The target is the periplasmic heavy metal sensor from Emticicia.

Target sequence: MLSIAQNRQGGGGGRMQKIHSAKIGMITERLNLTPEQAPQFWAVYNEYENKKIELKKNIRRTMEDAVSLAATDDKILAAQKQVITLRRKELDLEEEYMNKILRTITPRQFSELKRTEANFNKMLLEKLNEKADN

Starting minibinder sequence: SEIRKKALSLLQEAIDSDDPDEAIDAILDTLEENRQFNLENEILELMDILVDFIKENPDDPKNKRFMRFIVELTERFAPDSAEAYAFVFDLVS

The two are predicted to dock like this:
């Protein structure tokens, strides 16, 4: 039974919102944001999370073109060059994001943010493995 | 695609079997043999079916193996997929 593909087109947004809310909760707990810091931090953080997601989607689509068996040599070369360009944009976005976030929180809080983000996905996989073991 | 069709057919075998290990291993081998392609959409489709099965059949003894399979899919084939981690989150929350 393979009807689930239709539901994925319409249903994925709800899951993405739920995981985003959980990540926000963990960041809030770990950073100890003050009431004065929180509104501007979250505005900048969410803006750049959205931009990162869209840029990763663009890279993924461009990589599909770079490895397509039906593509001409010219299209493959153009796609490979575009992937390099998009990866440079990722670094530029990361630097811009760092600078804007640091106007809203301290460097110590920023370091904790990076640690929290790195650990979130690992924690999810560990929780699922624990659930599978019980 | 042929990769998609094969993977989905094997997943149905895993769901219908009392012992899904052989079918799961065949899916993982198929994905491994085809890493040169972008398989994210196929992986997400497999996860969607698995999550739905687990939620609809909470007492099925295969669910422990299916949860480990979801971890394997994510770590080996979609470690940077935000959508894959959303499926994982759905199961642990």
């Amino acid at each position: 039974m393979l009807s689930i593909a239709q539901n994925r087109q319409g249903g994925g947004g709800g899951r993405m919102q739920k995981i985003h809310s959980a990540k926000i909760g963990m960041i809030t707990e770990r950073l100890n944001l003050t009431p004065e810091q929180a509104p501007q931090f979250w505005a900048v953080y969410n803006e750049y999370e959205n931009k990162k997601i869209e840029l990763k989607k663009n890279i993924r689509r461009t990589m599909e073109d770079a490895v397509s068996l039906a593509a001409t040599d010219d299209k493959i070369l153009a796609a490979q060059k575009q992937v390099i360009t998009l990866r440079r944009k990722e670094l530029d976005l990361e630097e811009e994001y760092m600078n804007k976030i640091l106007r809203t929180i301290t460097p110590r809080q920023f370091s904790e943010l990076k640690r929290t983000e790195a650990n979130f996905n690992k924690m999810l996989l560990e929780k699922l493995n624990e659930k599978a073991d019980n | 695609s042929e990769i998609r069709k094969k993977a989905l057919s094997l997943l149905q075998e895993a769901i219908d079997s009392d012992d899904p290990d052989e079918a799961i291993d065949a899916i993982l081998d198929t994905l491994e043999e085809n890493r040169q392609f972008n398989l994210e959409n196929e992986i997400l489709e497999l996860m969607d079916i698995l999550v739905d099965f687990i939620k609809e059949n909470p007492d099925d003894p295969k669910n422990k193996r299916f949860m480990r399979f979801i971890v394997e899919l994510t770590e080996r084939f979609a470690p940077d997929s935000a959508e894959a981690y959303a499926f994982v989150f759905d199961l642990v929350s």

All structures here are computer models, and every effect on binding is predicted from them rather than measured.

The first round makes F89→Q + L91→E in helix 5 of the binder. F89 lies against target K18, I19, A22 and L124, while L91 touches target L128 and hydrogen-bonds through its backbone to target K131. Compared with the starting design, the pair is predicted to reduce affinity greatly. E91 keeps the leucine's contacts, but Q89 loses target K18 and I19, the binder shifts, and its E40 no longer forms a salt bridge with target R60. Polar side chains probably suit this largely nonpolar surface poorly. The starting design remains the parent, the best design so far and the basis for the next round.

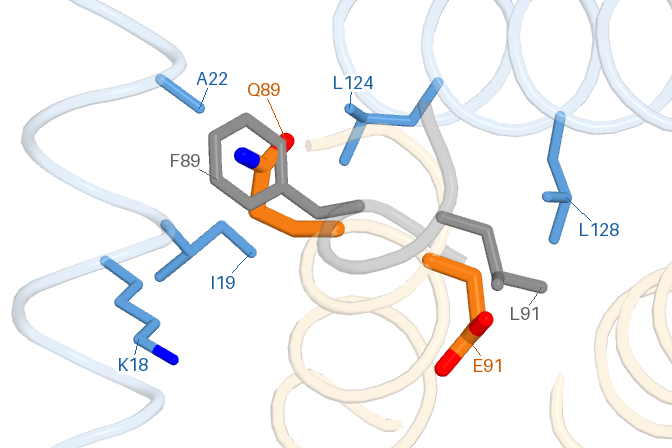
F89→Q + L91→E beside target K18, I19, A22, L124 and L128, with old side chains gray, new ones orange and target residues blue. Here and below, any dashes link polar atoms that lie close in one sampled model; the description keeps to bonds found in a majority of the models.

Round two tries A82→P + F89→Y, changing the same phenylalanine and an alanine that only grazes target M16. In the model, this binder performs like the parent, and it is set aside. P82 reaches target K56, Y89 retains the phenylalanine's partners, and binder N41 gains a hydrogen bond to target R60. Keeping the aromatic ring likely preserves the fit at position 89.

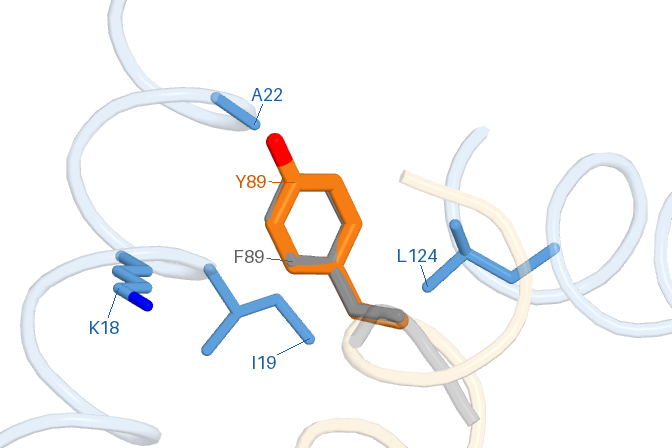
F89→Y among target K18, I19, A22 and L124.

Round three brings R4→E + L8→I to helix 1, where neither residue has a lasting contact with the target. When introduced into this binder, the pair has essentially no effect on predicted binding and is not kept. The new residues also stay off the interface, which may be why even a charge reversal is tolerated.

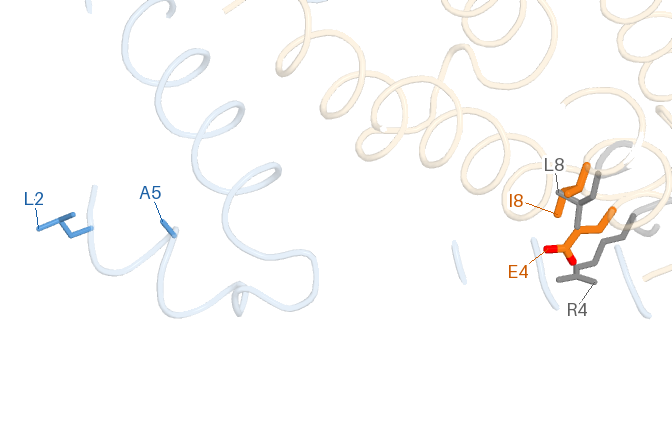
R4→E + L8→I, shown with target L2 and A5.

In round four, A86→W enlarges a small helix 5 residue that rests against target R15. In terms of predicted binding, this is a step backward from the parent, and alanine stays. The tryptophan meets target A5, M16 and I19 instead. Its bulky ring may be hard to accommodate, even though it reaches more of the target.

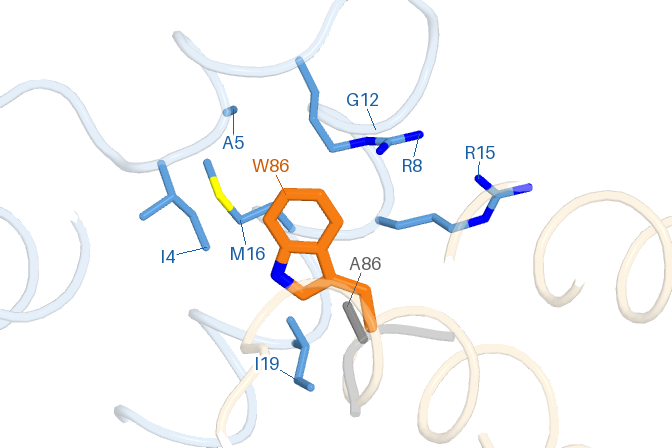
A86→W with nearby target residues, including A5, R15, M16 and I19.

Round five combines V88→W + L91→Y. Binder V88 sits against target L124, L125 and L128, sharing the last with binder L91. With these substitutions, the modelled complex seems far more loosely bound, and the parent stands. No reliable binding arrangement emerges, so new contacts cannot be described. The large rings may overcrowd the target's leucines, though neither can be blamed alone.

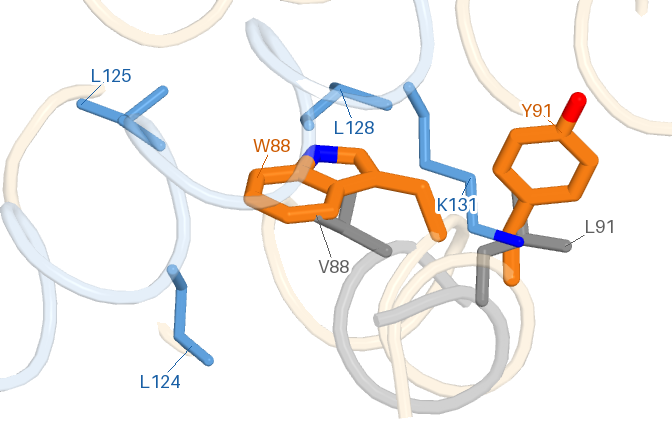
V88→W + L91→Y with target L124, L125, L128 and K131.

Round six places V88→T + L91→S at the same leucine-facing positions. This pair is predicted to reduce affinity sharply and is discarded. Again the binder cannot be placed with confidence. Threonine is about the size of valine and serine is smaller than leucine, so lost hydrophobic contact is a likelier cause than crowding.

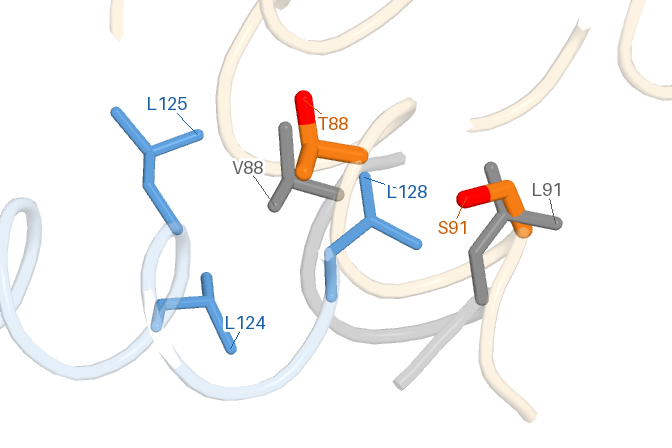
V88→T + L91→S with target L124, L125 and L128.

Round seven tests A23→F in helix 2, where the alanine makes no regular contact with the target. The binder bearing it is predicted to perform like the parent, which is retained. F23 finds no partner on the target either, apparently because it lies too far away.

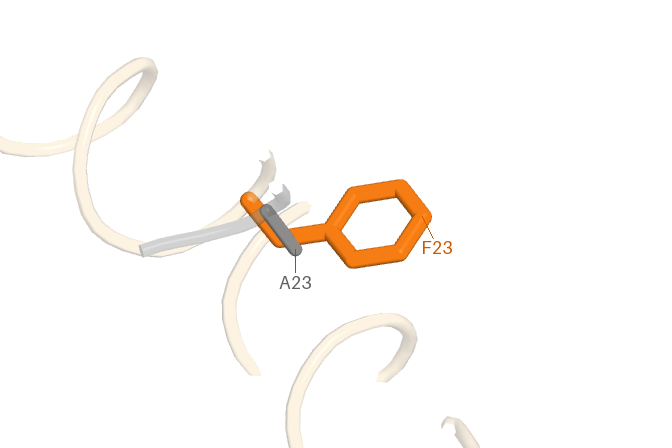
A23→F, with no target residue near enough to be drawn.

Round eight joins E42→R + A82→P. Binder E42, in helix 3, has no settled target partner, and A82 brushes target M16. Introduced together, the substitutions improve predicted binding, and this design becomes the parent. R42 forms a salt bridge with target E64, and P82 rests against target K56. Elsewhere, binder N38 reaches target M63, N41 hydrogen-bonds to target R60, and R68 bonds to the backbone of target A132. Exchanging a negative charge for a positive one near a glutamate plausibly helps. The proline brought no gain alongside Y89 in round two, but its share here is not isolated.

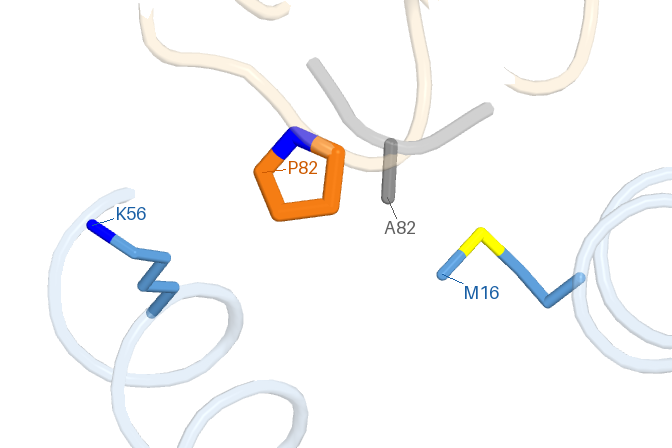
A82→P beside target M16 and K56.

In round nine, F37→P alters a binder loop residue that touches target V67. For computed binding, this is an improvement over the parent, and it is carried forward with R42 and P82. P37 contacts both M63 and V67 of the target. Binder N38 gains a hydrogen bond to target E64 and contact with V67, while binder N41 adds a bond to the backbone of target R60. Proline restricts the backbone and may hold the loop in a shape that positions these neighbors well.

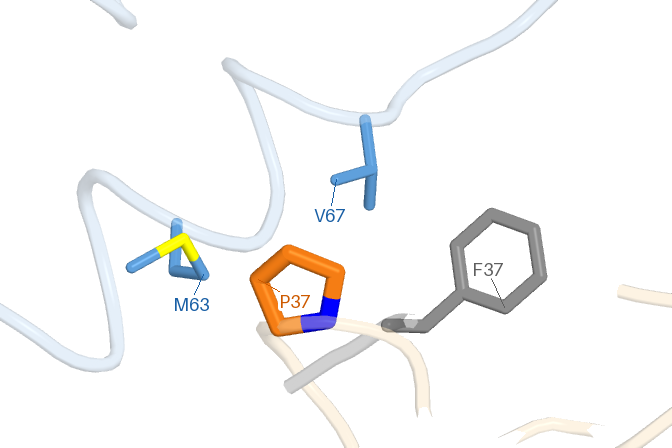
F37→P beside target M63 and V67.

Round ten makes D90→E, lengthening a helix 5 residue that lies against target R15 and forms a salt bridge with it. The modelled complex seems just as tightly bound, so D90 stays. E90 keeps the bridge without the close packing, and binder N41 loses its packing against target E64. The conserved charge may be enough to make the exchange neutral.

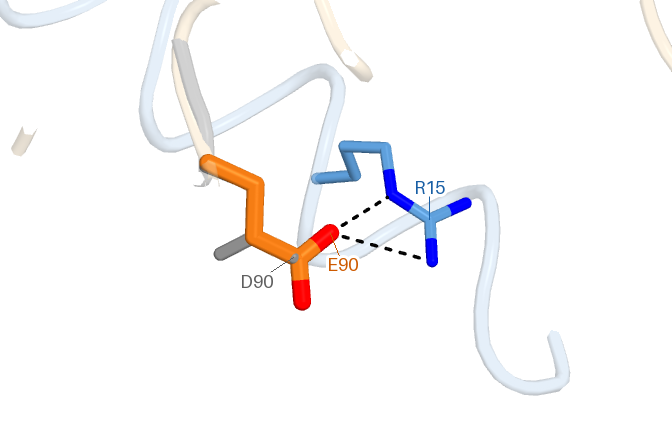
D90→E beside target R15.

Round eleven tries F87→L + D90→E, at positions that both contact target R15. The pair is predicted to preserve affinity and is not adopted. Both new residues touch R15, but E90 makes no salt bridge, and binder A86 loses contact with target M16. Binder D48 meanwhile gains salt bridges to target R8 and R15, which may offset those losses.

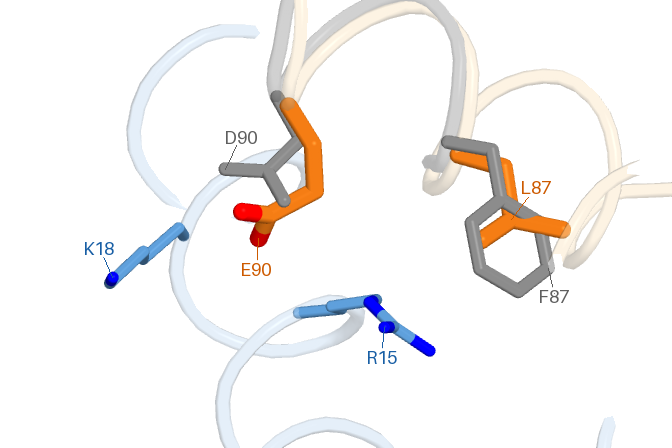
F87→L + D90→E with target R15 and K18.

Round twelve introduces V71→N + Y85→Q. V71, in helix 4, contacts target L128 and N129, and Y85, in helix 5, covers target N121, L124 and L125. In the prediction, this binder underperforms the parent, and it is dropped. N71 keeps target L128 and hydrogen-bonds to the backbone of target L125, while Q85 retains only target N121. Binder P82 gains target I53, but binder E45 comes close to the like-charged target E64. Lost cover over the leucines, perhaps with this repulsion, probably outweighs the new contacts.

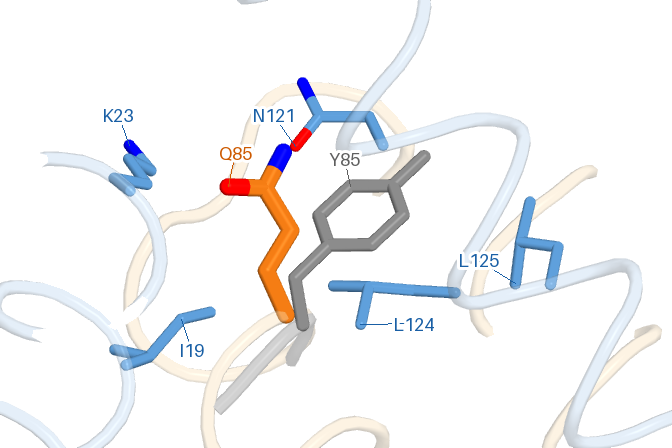
Y85→Q with nearby target residues, including N121, L124 and L125.

Round thirteen pairs A23→F + D48→E. A23 lies off the interface, and D48, in helix 3, only skims target R15. Together they leave predicted binding about the same, and the parent is unchanged. Neither new residue engages the target consistently. Binder E40 loses its salt bridge to target R60 and A86 its contact with target M16; the contacts do not explain why this costs so little.

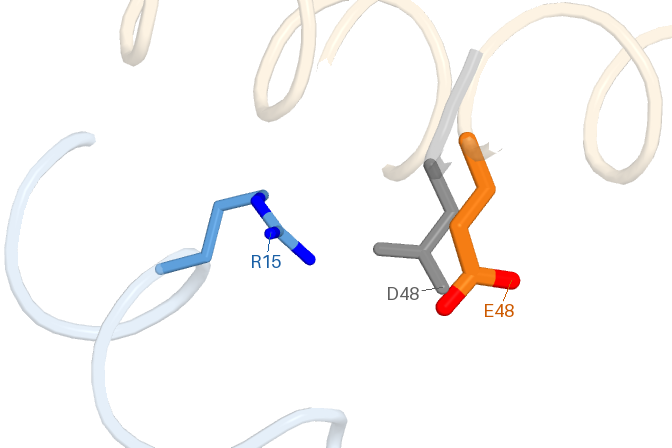
D48→E near target R15.

Round fourteen makes N41→D in helix 3. The asparagine nestles against target R60 and E64, hydrogen-bonding to both side chains and to the backbone of R60. The result is a step backward in predicted binding, so N41 stays. D41 gains a salt bridge with target R60 but loses those hydrogen bonds and puts a negative charge beside target E64. Binder N38 also loses its bond to E64, and binder L44 its contact with R60. A neutral amide, able both to donate and to accept hydrogen bonds, seems better suited to this site of mixed charge.

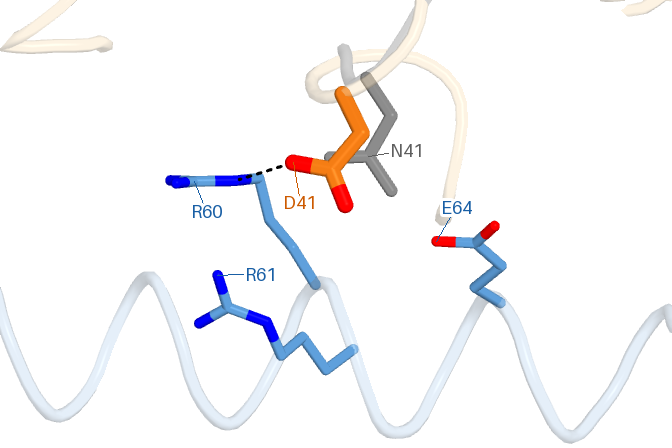
N41→D among target R60, R61 and E64.

In round fifteen, V88→L + V92→L lengthens two helix 5 residues. V88 faces target L124, L125 and L128, and V92 touches target K127 and L128. The computed complex seems as tightly bound as before, and the valines remain. The leucines keep all those partners and L92 adds target L124, while binder R68 loses packing against target A132. This surface apparently tolerates modest aliphatic growth without rewarding it.

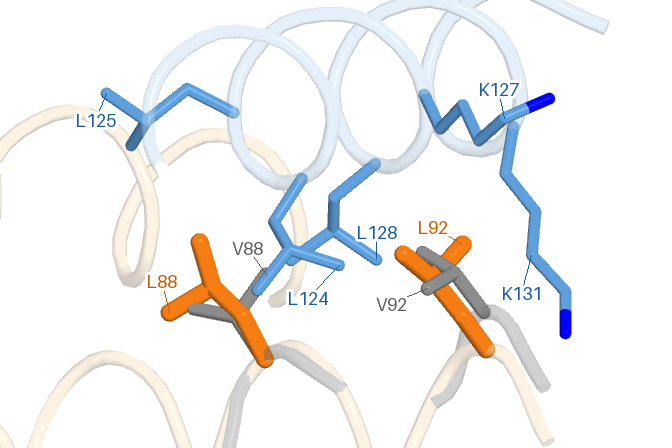
V88→L + V92→L with target L124, L125, K127, L128 and K131.

Round sixteen applies R42→A to the binder arginine that pairs with target E64. Compared with the parent, it is predicted to reduce affinity and is rejected. A42 makes no lasting target contact. Binder N38 loses its hydrogen bond to target E64, and N41 loses both its packing there and its bond to the backbone of target R60. The arginine thus appears to steady its neighbors as well as supply a salt bridge.

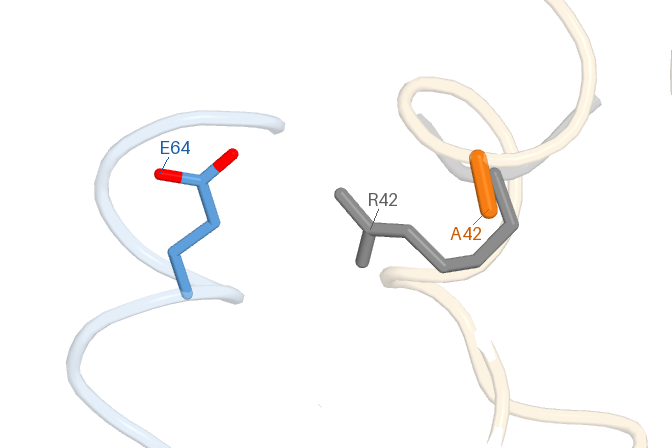
R42→A beside target E64.

The best design overall is that of round nine, carrying F37→P + E42→R + A82→P. It is predicted to bind far better than the starting design, and its interface is modelled with confidence.

Final sequence: SEIRKKALSLLQEAIDSDDPDEAIDAILDTLEENRQPNLENRILELMDILVDFIKENPDDPKNKRFMRFIVELTERFAPDSPEAYAFVFDLVS

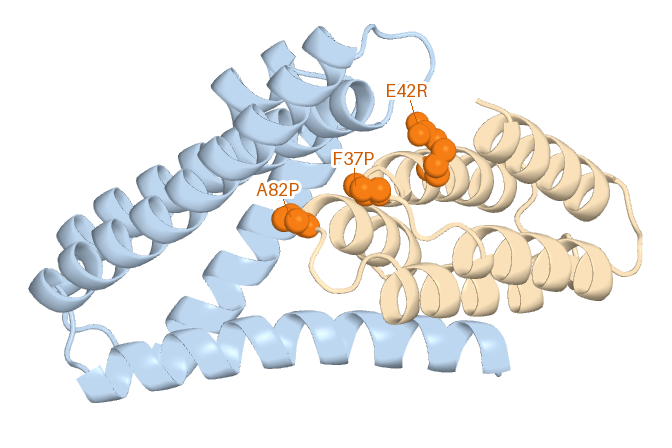
The final complex, with the target pale blue, the binder pale orange and the side chains from F37→P + E42→R + A82→P as orange spheres.

For this target, the predictions favor a hydrophobic binder face over target L124, L125 and L128, supplied by M67, I70 and V71 of helix 4 and Y85, V88, F89, L91 and V92 of helix 5. Valine or leucine serves at binder positions 88 and 92, and phenylalanine or tyrosine at 89. Opposite target R60, M63, E64 and V67, they favor proline at 37, a neutral amide at 41 and arginine at 42, with N38 joining the hydrogen bonds. Proline at 82 fits against target K56, though its separate benefit is unproven, and positions 87 and 90 accept conservative changes near target R15.

The predictions argue against polar pairs of substitutions in the hydrophobic face, tryptophan at 86, large rings at 88 and 91 together, and a negative charge at 41. The substitutions tried away from the interface offer no predicted gain.